User: A tryptophan on a strand of my target, an alphaproteobacterial single-stranded DNA-binding protein, offers its broad ring to a 67-residue minibinder.

Target: MSQSVNRAIVIGHLGRDPELAARREGEGKIASFGVATSETWTDRASGERREKTQWHRVVSFNDHLSAVIERRCQKGTLVYVEGHLETRKWTDQQGQDRYVTEIIIDRFDGNLKVLANGRSTGDGRFDEERPSRSAAQRPVPAATSNAQDVDDEIPF

Starting binder: SGRLSPAERAEVERRMDALLAAEDRMMAEYERRLEAGEDTGALEAEIDRFMSYFPLRIHLYFDLLNQ

In silico complex, binder last:
């Protein structure tokens, strides 16, 4: 066996509900979602508070964890994700190479834990009124972006 | 699952190209707005929605094209 390690761990929030696809009989479901992580710091030159968000692409091929994702994860859910990195190359019609890196939760390896589910905890009204830190930080988008032509449904 | 016809294959390839180009455009604009100190809130919501389906679509398109 190789003496290498390929492990990626992120803790962050789902910006939207996960998508799932049922593949073949007995195969379970593939689950897909983005995890947003944010870093904040004070800009040394200006003294201004800065924030930058990174989006991590996650796909689960683990039947058990995909079922947990479907049942328990939604917009706003805080998750722990552990998987491995995979990078794939696509060459477009113009000859431009593009690379996609994702965190893969494997059938036999990896993990996902739901750490907090804001809308499903206790009295949601009090939790939502509690400074509304998450809501105040980012407004909820009003509509589906028109920046892409991609259908929400897979054509095949 | 049968194999894709030439027309079906071309359509999946077009969708893959469009999907990746959309990601590139959104991420580039996010970086531009950060650097310029512009509001990123609406764009972040756009990216959030895109990321809910993008990883699944990429995997499915690669699977279809490799059959």
């Amino acid at each position: 066996m190789s003496q290498s390690v390929n492990r990626a761990i992120v803790i962050g929030h789902l910006g939207r509900d996960p998508e799932l696809a049922a593949r073949r009989e007995g195969e379970g479901k593939i689950a897909s979602f983005g995890v947003a992580t944010s870093e904040t710091w004070t800009d040394r030159a200006s003294g201004e508070r800065r924030e930058k968000t990174q989006w991590h692409r996650v796909v689960s091929f683990n039947d058990h964890l995909s079922a947990v994702i479907e049942r328990r994860c939604q917009k706003g859910t805080l998750v722990y994700v552990e998987g491995h990195l995979e990078t794939r190359k696509w060459t477009d019609q113009q000859g431009q190479d593009r690379y996609v890196t994702e965190i893969i939760i494997d059938r036999f390896d990896g993990n996902l834990k739901v750490l907090a589910n804001g809308r499903s905890t206790g009295d949601g009204r009090f939790d939502e009124e509690r400074p509304s830190r998450s809501a105040a930080q980012r407004p909820v988008p009003a509509a589906t972006s028109n920046a892409q032509d991609v259908d929400d449904e897979i054509p095949f | 699952s049968g194999r894709l016809s030439p027309a079906e294959r071309a359509e999946v390839e077009r969708r893959m190209d469009a999907l990746l180009a959309a990601e590139d455009r959104m991420m580039a604009e996010y970086e531009r707005r950060l650097e310029a100190g512009e509001d990123t809130g609406a764009l972040e919501a756009e990216i959030d929605r895109f990321m809910s389906y993008f990883p699944l679509r990429i995997h499915l398109y690669f699977d279809l094209l490799n059959q």

How do they meet?

Model: That tryptophan is target W55. Two binder helices lie across the target's strands, covering it and target W90, with charged residues nearby. All structures and binding effects here are a model's predictions, not measurements.

User: What's the verdict on F to R at position 50 with P to W at position 55?

Model: Very unfavourable, with much weaker binding predicted. In the second helix, binder P55 rests against target R57, while binder F50 has no stable target partner. The variant cannot be placed reliably, and the pairing obscures which edit is responsible.

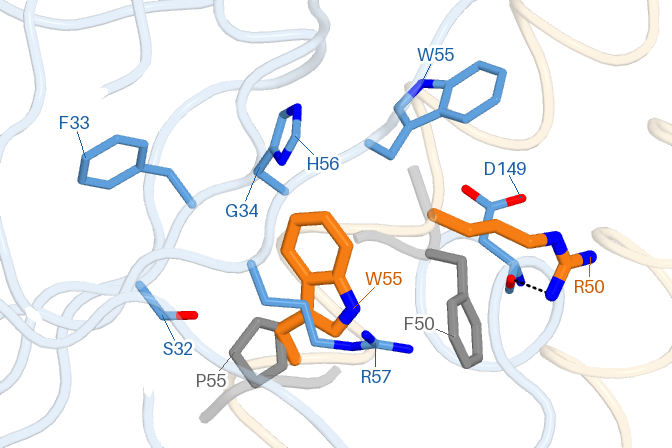
F to R at position 50 and P to W at position 55 near target G34, W55 and R57, with old side chains gray, new ones orange and target residues blue. Each close-up shows one of several predicted models, with close polar atoms joined by dashes; the text goes by what most predictions agree on, which may be fewer bonds.

User: Does R to L at position 14 gain or lose affinity?

Model: Neither; predicted affinity is about the same. Arginine and leucine alike only graze target Q93 from the first helix, so the charge seems to matter little. The starting binder stays.

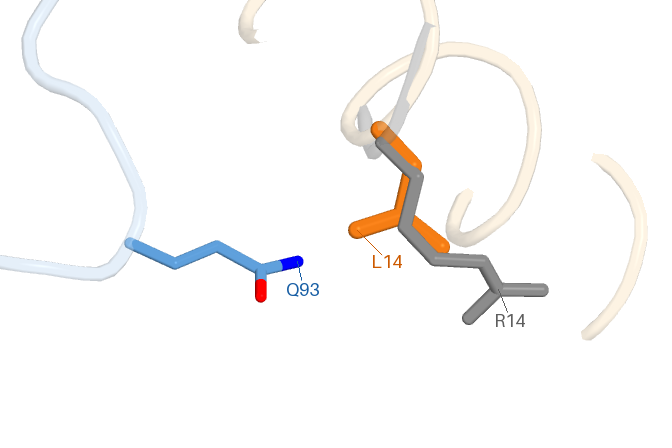
R to L at position 14, with target Q93.

User: Up, down, or flat: binding after P to W at position 55 alone?

Model: Sharply down in the prediction. The compact proline fits against target R57, whereas tryptophan leaves no dependable binding arrangement. Its large ring probably lacks room, and losing proline may also alter the helix's local shape.

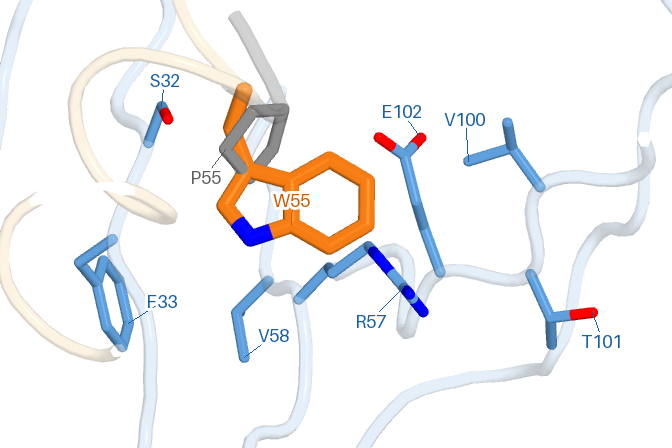
P to W at position 55, overlaid on the earlier pose, with target S32, R57 and V100.

User: What's the verdict on F to L at position 62?

Model: Unfavourable, with weaker predicted binding. Both side chains reach target R88 and W90 from late in the second helix. With the partners unchanged, I infer that a flat aromatic ring suits the arginine and tryptophan better than leucine does.

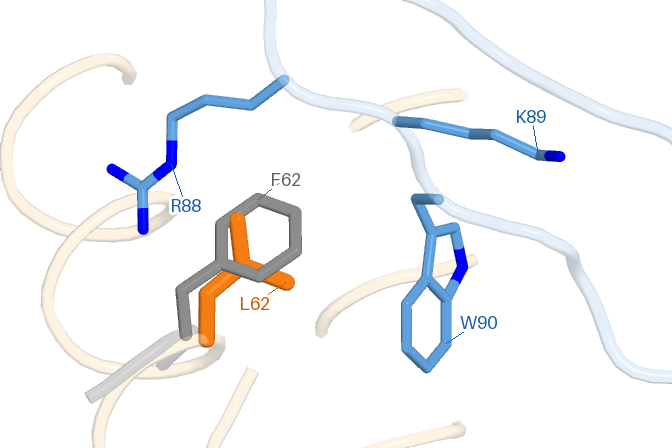
F to L at position 62, with target R88, K89 and W90.

User: Does affinity rise or fall with I to Y at position 47 and L to V at position 64?

Model: It is predicted to fall steeply. Binder I47 lies against target W55, and binder L64 against F156 at the target's tail. Afterwards, the binder's placement is uncertain. Tyrosine could crowd its neighbours, or valine could reach less far and weaken the helix.

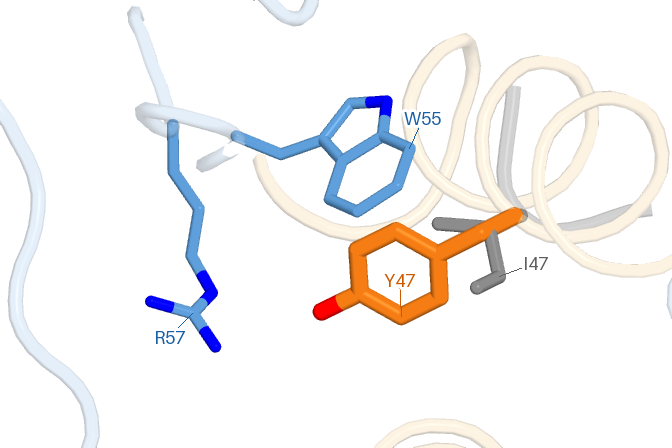
I to Y at position 47, with target W55 and R57.

User: Up, down, or flat after L to I at position 43 and S to V at position 52?

Model: Up, by prediction, making this the best design so far. Binder V52 keeps serine's backbone hydrogen bond to target S32 and adds contact with target R16 and E19, plausibly along their hydrocarbon stems. Binder Y30 also settles against target T53. Position 43 has no consistent target contact either way, but neither edit is tested alone. Both carry forward.

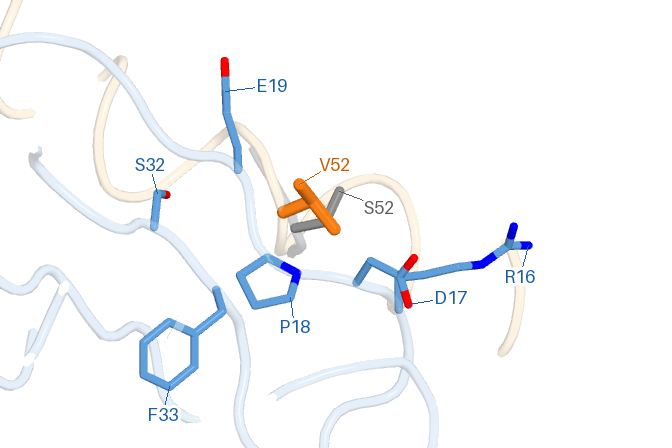
S to V at position 52, with target R16, E19 and S32.

User: What's the verdict on P to W at position 55 in this background?

Model: Very unfavourable in the model. Proline still leans on target R57, and tryptophan again yields no trustworthy complex. The new valine nearby does not appear to make the bulk tolerable.

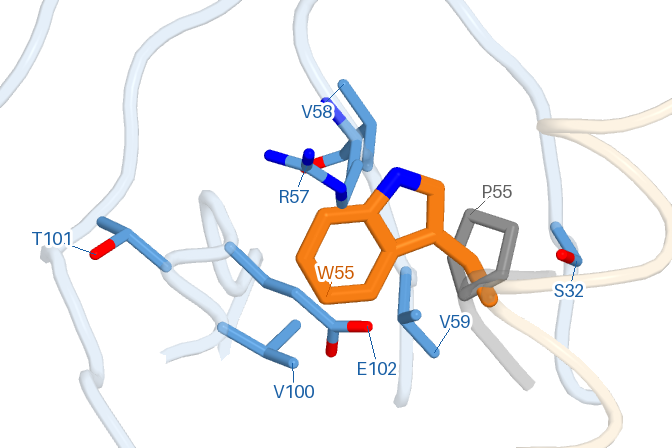
P to W at position 55, overlaid on the earlier pose, with target R57, V59 and E102.

User: Explain whether E to I at position 13 with H to R at position 59 gains or loses affinity.

Model: It loses a great deal of predicted affinity. Binder position 13 trades target W90 for D92. Binder R59 keeps histidine's contact with target F61 and forms salt bridges to target E86 and E102, but approaches the like-charged target R88. The binder shifts, losing the backbone hydrogen bond between its M51 and target G34. Either edit could drive that movement.

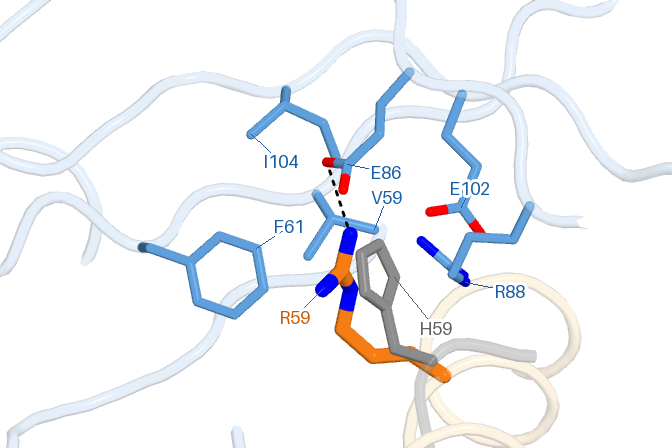
H to R at position 59, with target F61, E86, R88 and E102.

User: Up, down, or flat after R to E at position 49 and P to W at position 55?

Model: Far down, as computed. Binder R49 sits beside the equally positive target R16, and binder P55 against target R57; the variant has no reliable placement. Tryptophan alone does the same, so this says little about the glutamate.

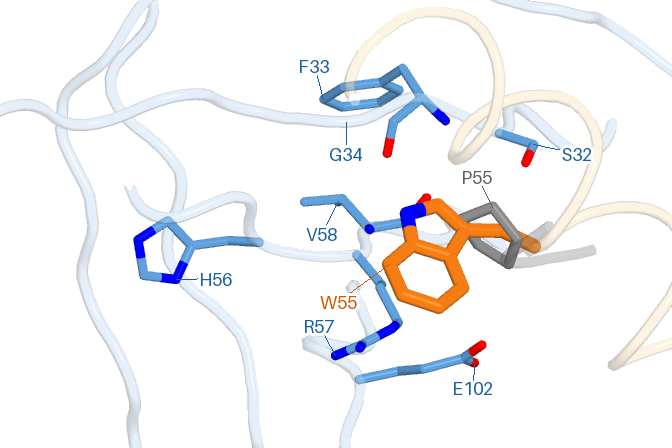
P to W at position 55, overlaid on the earlier pose, with target S32, G34 and R57.

User: What's the verdict on Y to L at position 30 with P to I at position 55?

Model: Very unfavourable, with far weaker binding expected. Binder Y30, in the first helix, touches target T53 and W55 and hydrogen-bonds to the T53 backbone, which leucine's side chain cannot do. Isoleucine meanwhile puts a branched group where proline meets target R57. No convincing complex emerges, and both edits are suspects.

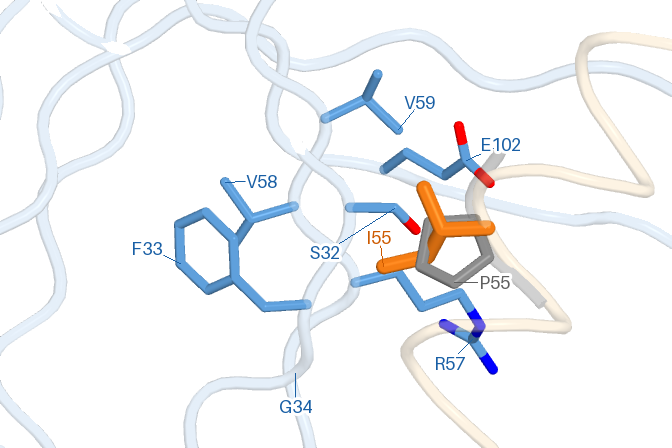
P to I at position 55, overlaid on the earlier pose, with target S32, R57 and V59.

User: Does L to F at position 20 gain or lose affinity against the best design so far?

Model: It loses predicted affinity. Phenylalanine keeps leucine's contacts with target W90 and R98 and adds target V100. However, binder M27 loses target W55, Y30 loses its close fit against target T53, and M51 its bond to target G34. The larger ring may prop the first helix away.

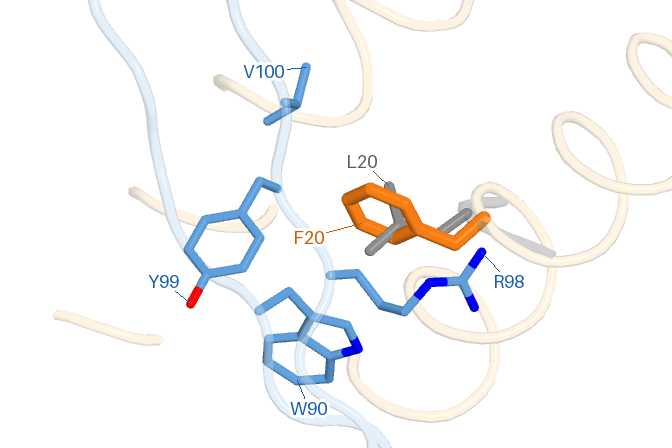
L to F at position 20, with target W90, R98 and V100.

User: Up, down, or flat after E to P at position 44 and F to M at position 62?

Model: Steeply down in the prediction. Binder E44 touches target W55, and binder F62 covers target R88, K89 and W90. The variant's position is unresolved. Proline could distort the second helix, while methionine lacks the aromatic face; their effects cannot be separated.

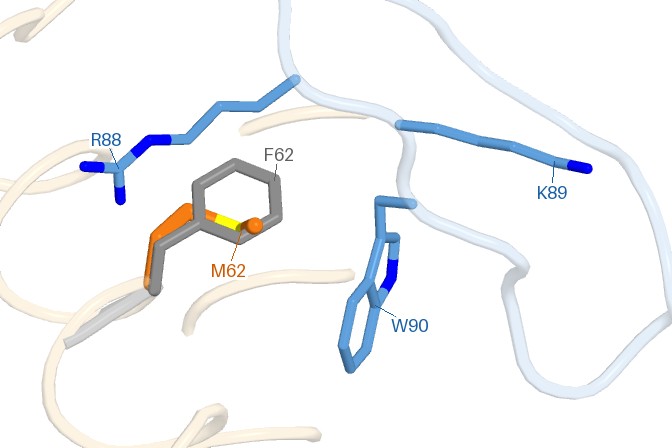
F to M at position 62, overlaid on the earlier pose, with target R88, K89 and W90.

User: What's the verdict on G to A at position 37 with A to I at position 45?

Model: Very unfavourable, with much weaker modelled binding and no dependable placement. Binder G37, in the loop between the helices, only brushes target R50, as binder A45 does target R16. Such faint contacts don't explain the drop. The loop may need glycine's flexibility.

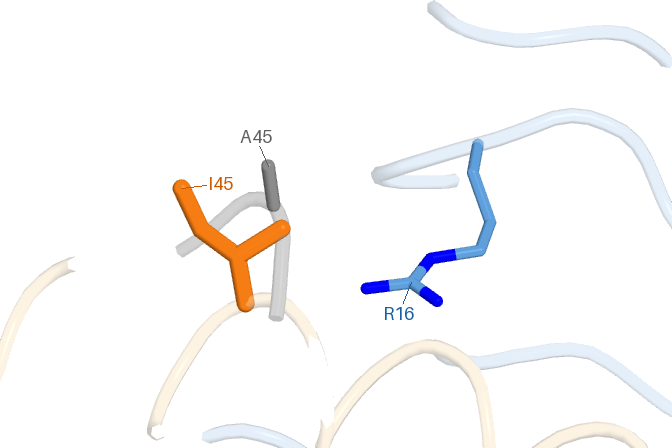
A to I at position 45, with target R16.

User: Is affinity gained or lost with D to T at position 17 and R to E at position 49?

Model: It is gained in the prediction, and both edits enter the best design so far. Binder T17 merely skims target W90, giving up aspartate's hydrogen bonds to W90 and the Q93 backbone. Binder E49 hardly meets target R16. Still, the edits remove a negative charge near target D92 and a positive one near target R16, so reduced repulsion may help. Binder E11 and R15 gain contact with target I154, and binder E13 bonds to target Q93, although binder R57 loses its salt bridge to target E19. Neither edit can take sole credit.

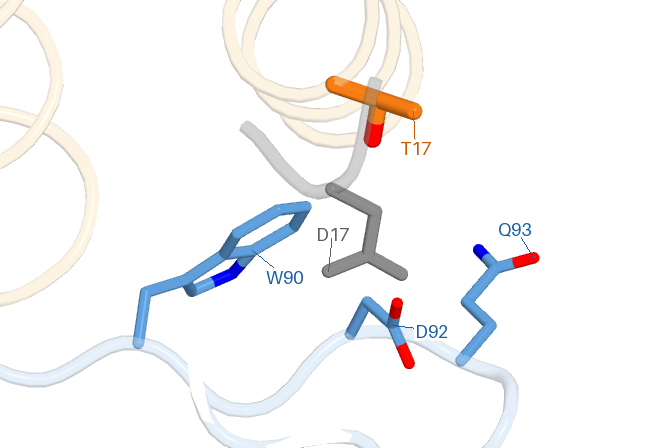
D to T at position 17, with target W90, D92 and Q93.

User: Up, down, or flat after H to R at position 59 alone?

Model: Sharply down, as modelled. Binder H59 nestles against target F61 and R88, hydrogen-bonding to target R88 and E102. Arginine substitutes salt bridges to target E86 and E102 but brings positive charge beside R88. Binder M51 and L56 lose their backbone bonds to target G34 and S32. The extra length and charge apparently cost more than the bridges repay.

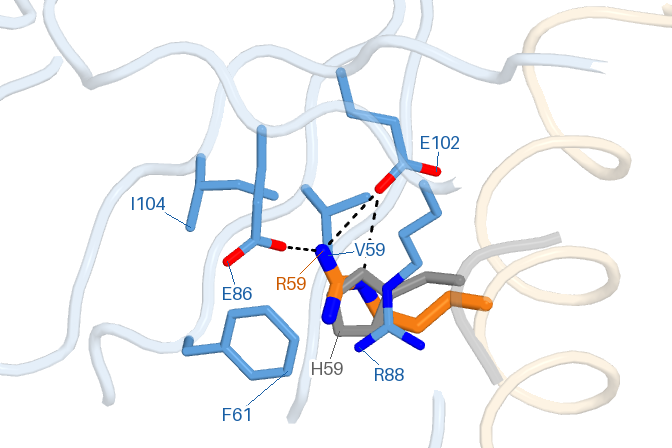
H to R at position 59, with target F61, E86, R88 and E102.

User: What's the verdict on F to R at position 50 with F to L at position 62?

Model: Very unfavourable, with far weaker predicted binding. Binder L62 retains target R88, W90 and V100 but loses K89. The binder moves, and its L20 and D24 let go of target R98. Position 50 has no lasting target contact either way, so arginine might disturb the binder's own fold, adding to the cost leucine shows alone.

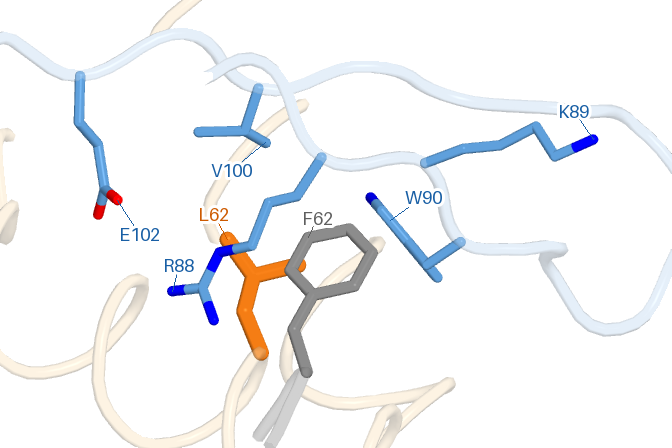
F to L at position 62, with target R88, K89, W90 and V100.

User: Does A to D at position 45 gain or lose affinity?

Model: It gains predicted affinity and becomes the best design so far. Alanine has no persistent partner here, whereas aspartate forms a salt bridge with target R16, which binder D48 now touches too. An acidic stretch of the second helix seems to complement that arginine.

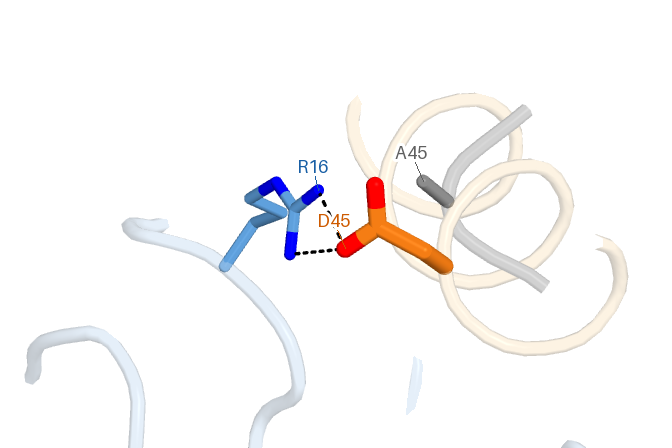
A to D at position 45, with target R16.

User: Up, down, or flat after L to A at position 20?

Model: Far down, by prediction. Alanine still touches target W90 and R98, but the binder shifts: its E13 leaves target W90, and its E11 and V12 leave target I154. With phenylalanine also faring worse, leucine's intermediate size seems to seat the first helix best.

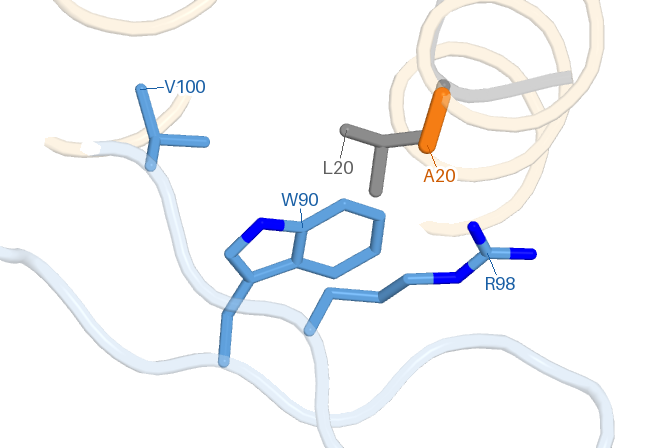
L to A at position 20, with target W90, R98 and V100.

User: Which design comes out best overall?

Model: The one carrying D to T at position 17, L to I at position 43, A to D at position 45, R to E at position 49 and S to V at position 52. It is predicted to bind far better than the start, with a confidently modelled interface.

Final binder: SGRLSPAERAEVERRMTALLAAEDRMMAEYERRLEAGEDTGAIEDEIDEFMVYFPLRIHLYFDLLNQ

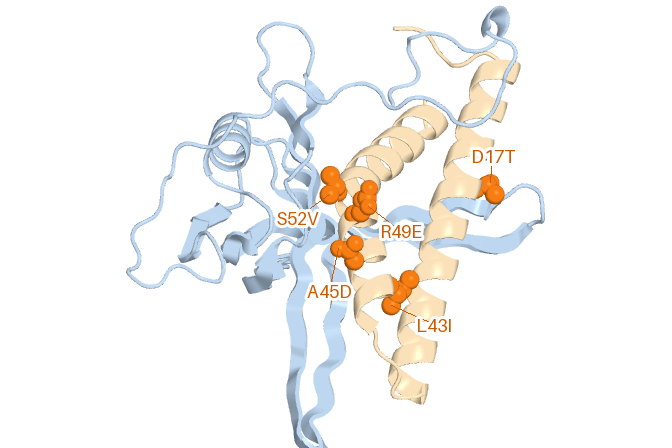
The whole final complex, with the target pale blue, the binder pale orange and side chains that differ from the start as orange spheres.

User: What does this target want from a binder?

Model: The predictions favor closely sized side chains: binder L20 against target W90 and R98, aromatic F62 against target R88 and W90, compact P55 against target R57, and H59 hydrogen-bonding to target R88 and E102. Binder Y30, I47 and M51 cover target W55, though their individual importance is untested.

Near target R16, the predictions favor an acid at binder position 45. Binder E49 and V52 also appear to suit that patch, with the caveat that each arrives alongside another edit. Binder E23, D24, E31 and D63 pair with further positive target residues.

The predictions argue against tryptophan at binder position 55, arginine at 59, leucine at 62, and either alanine or phenylalanine at 20. They also discourage added contacts that come at the cost of the backbone hydrogen bonds to target S32 and G34.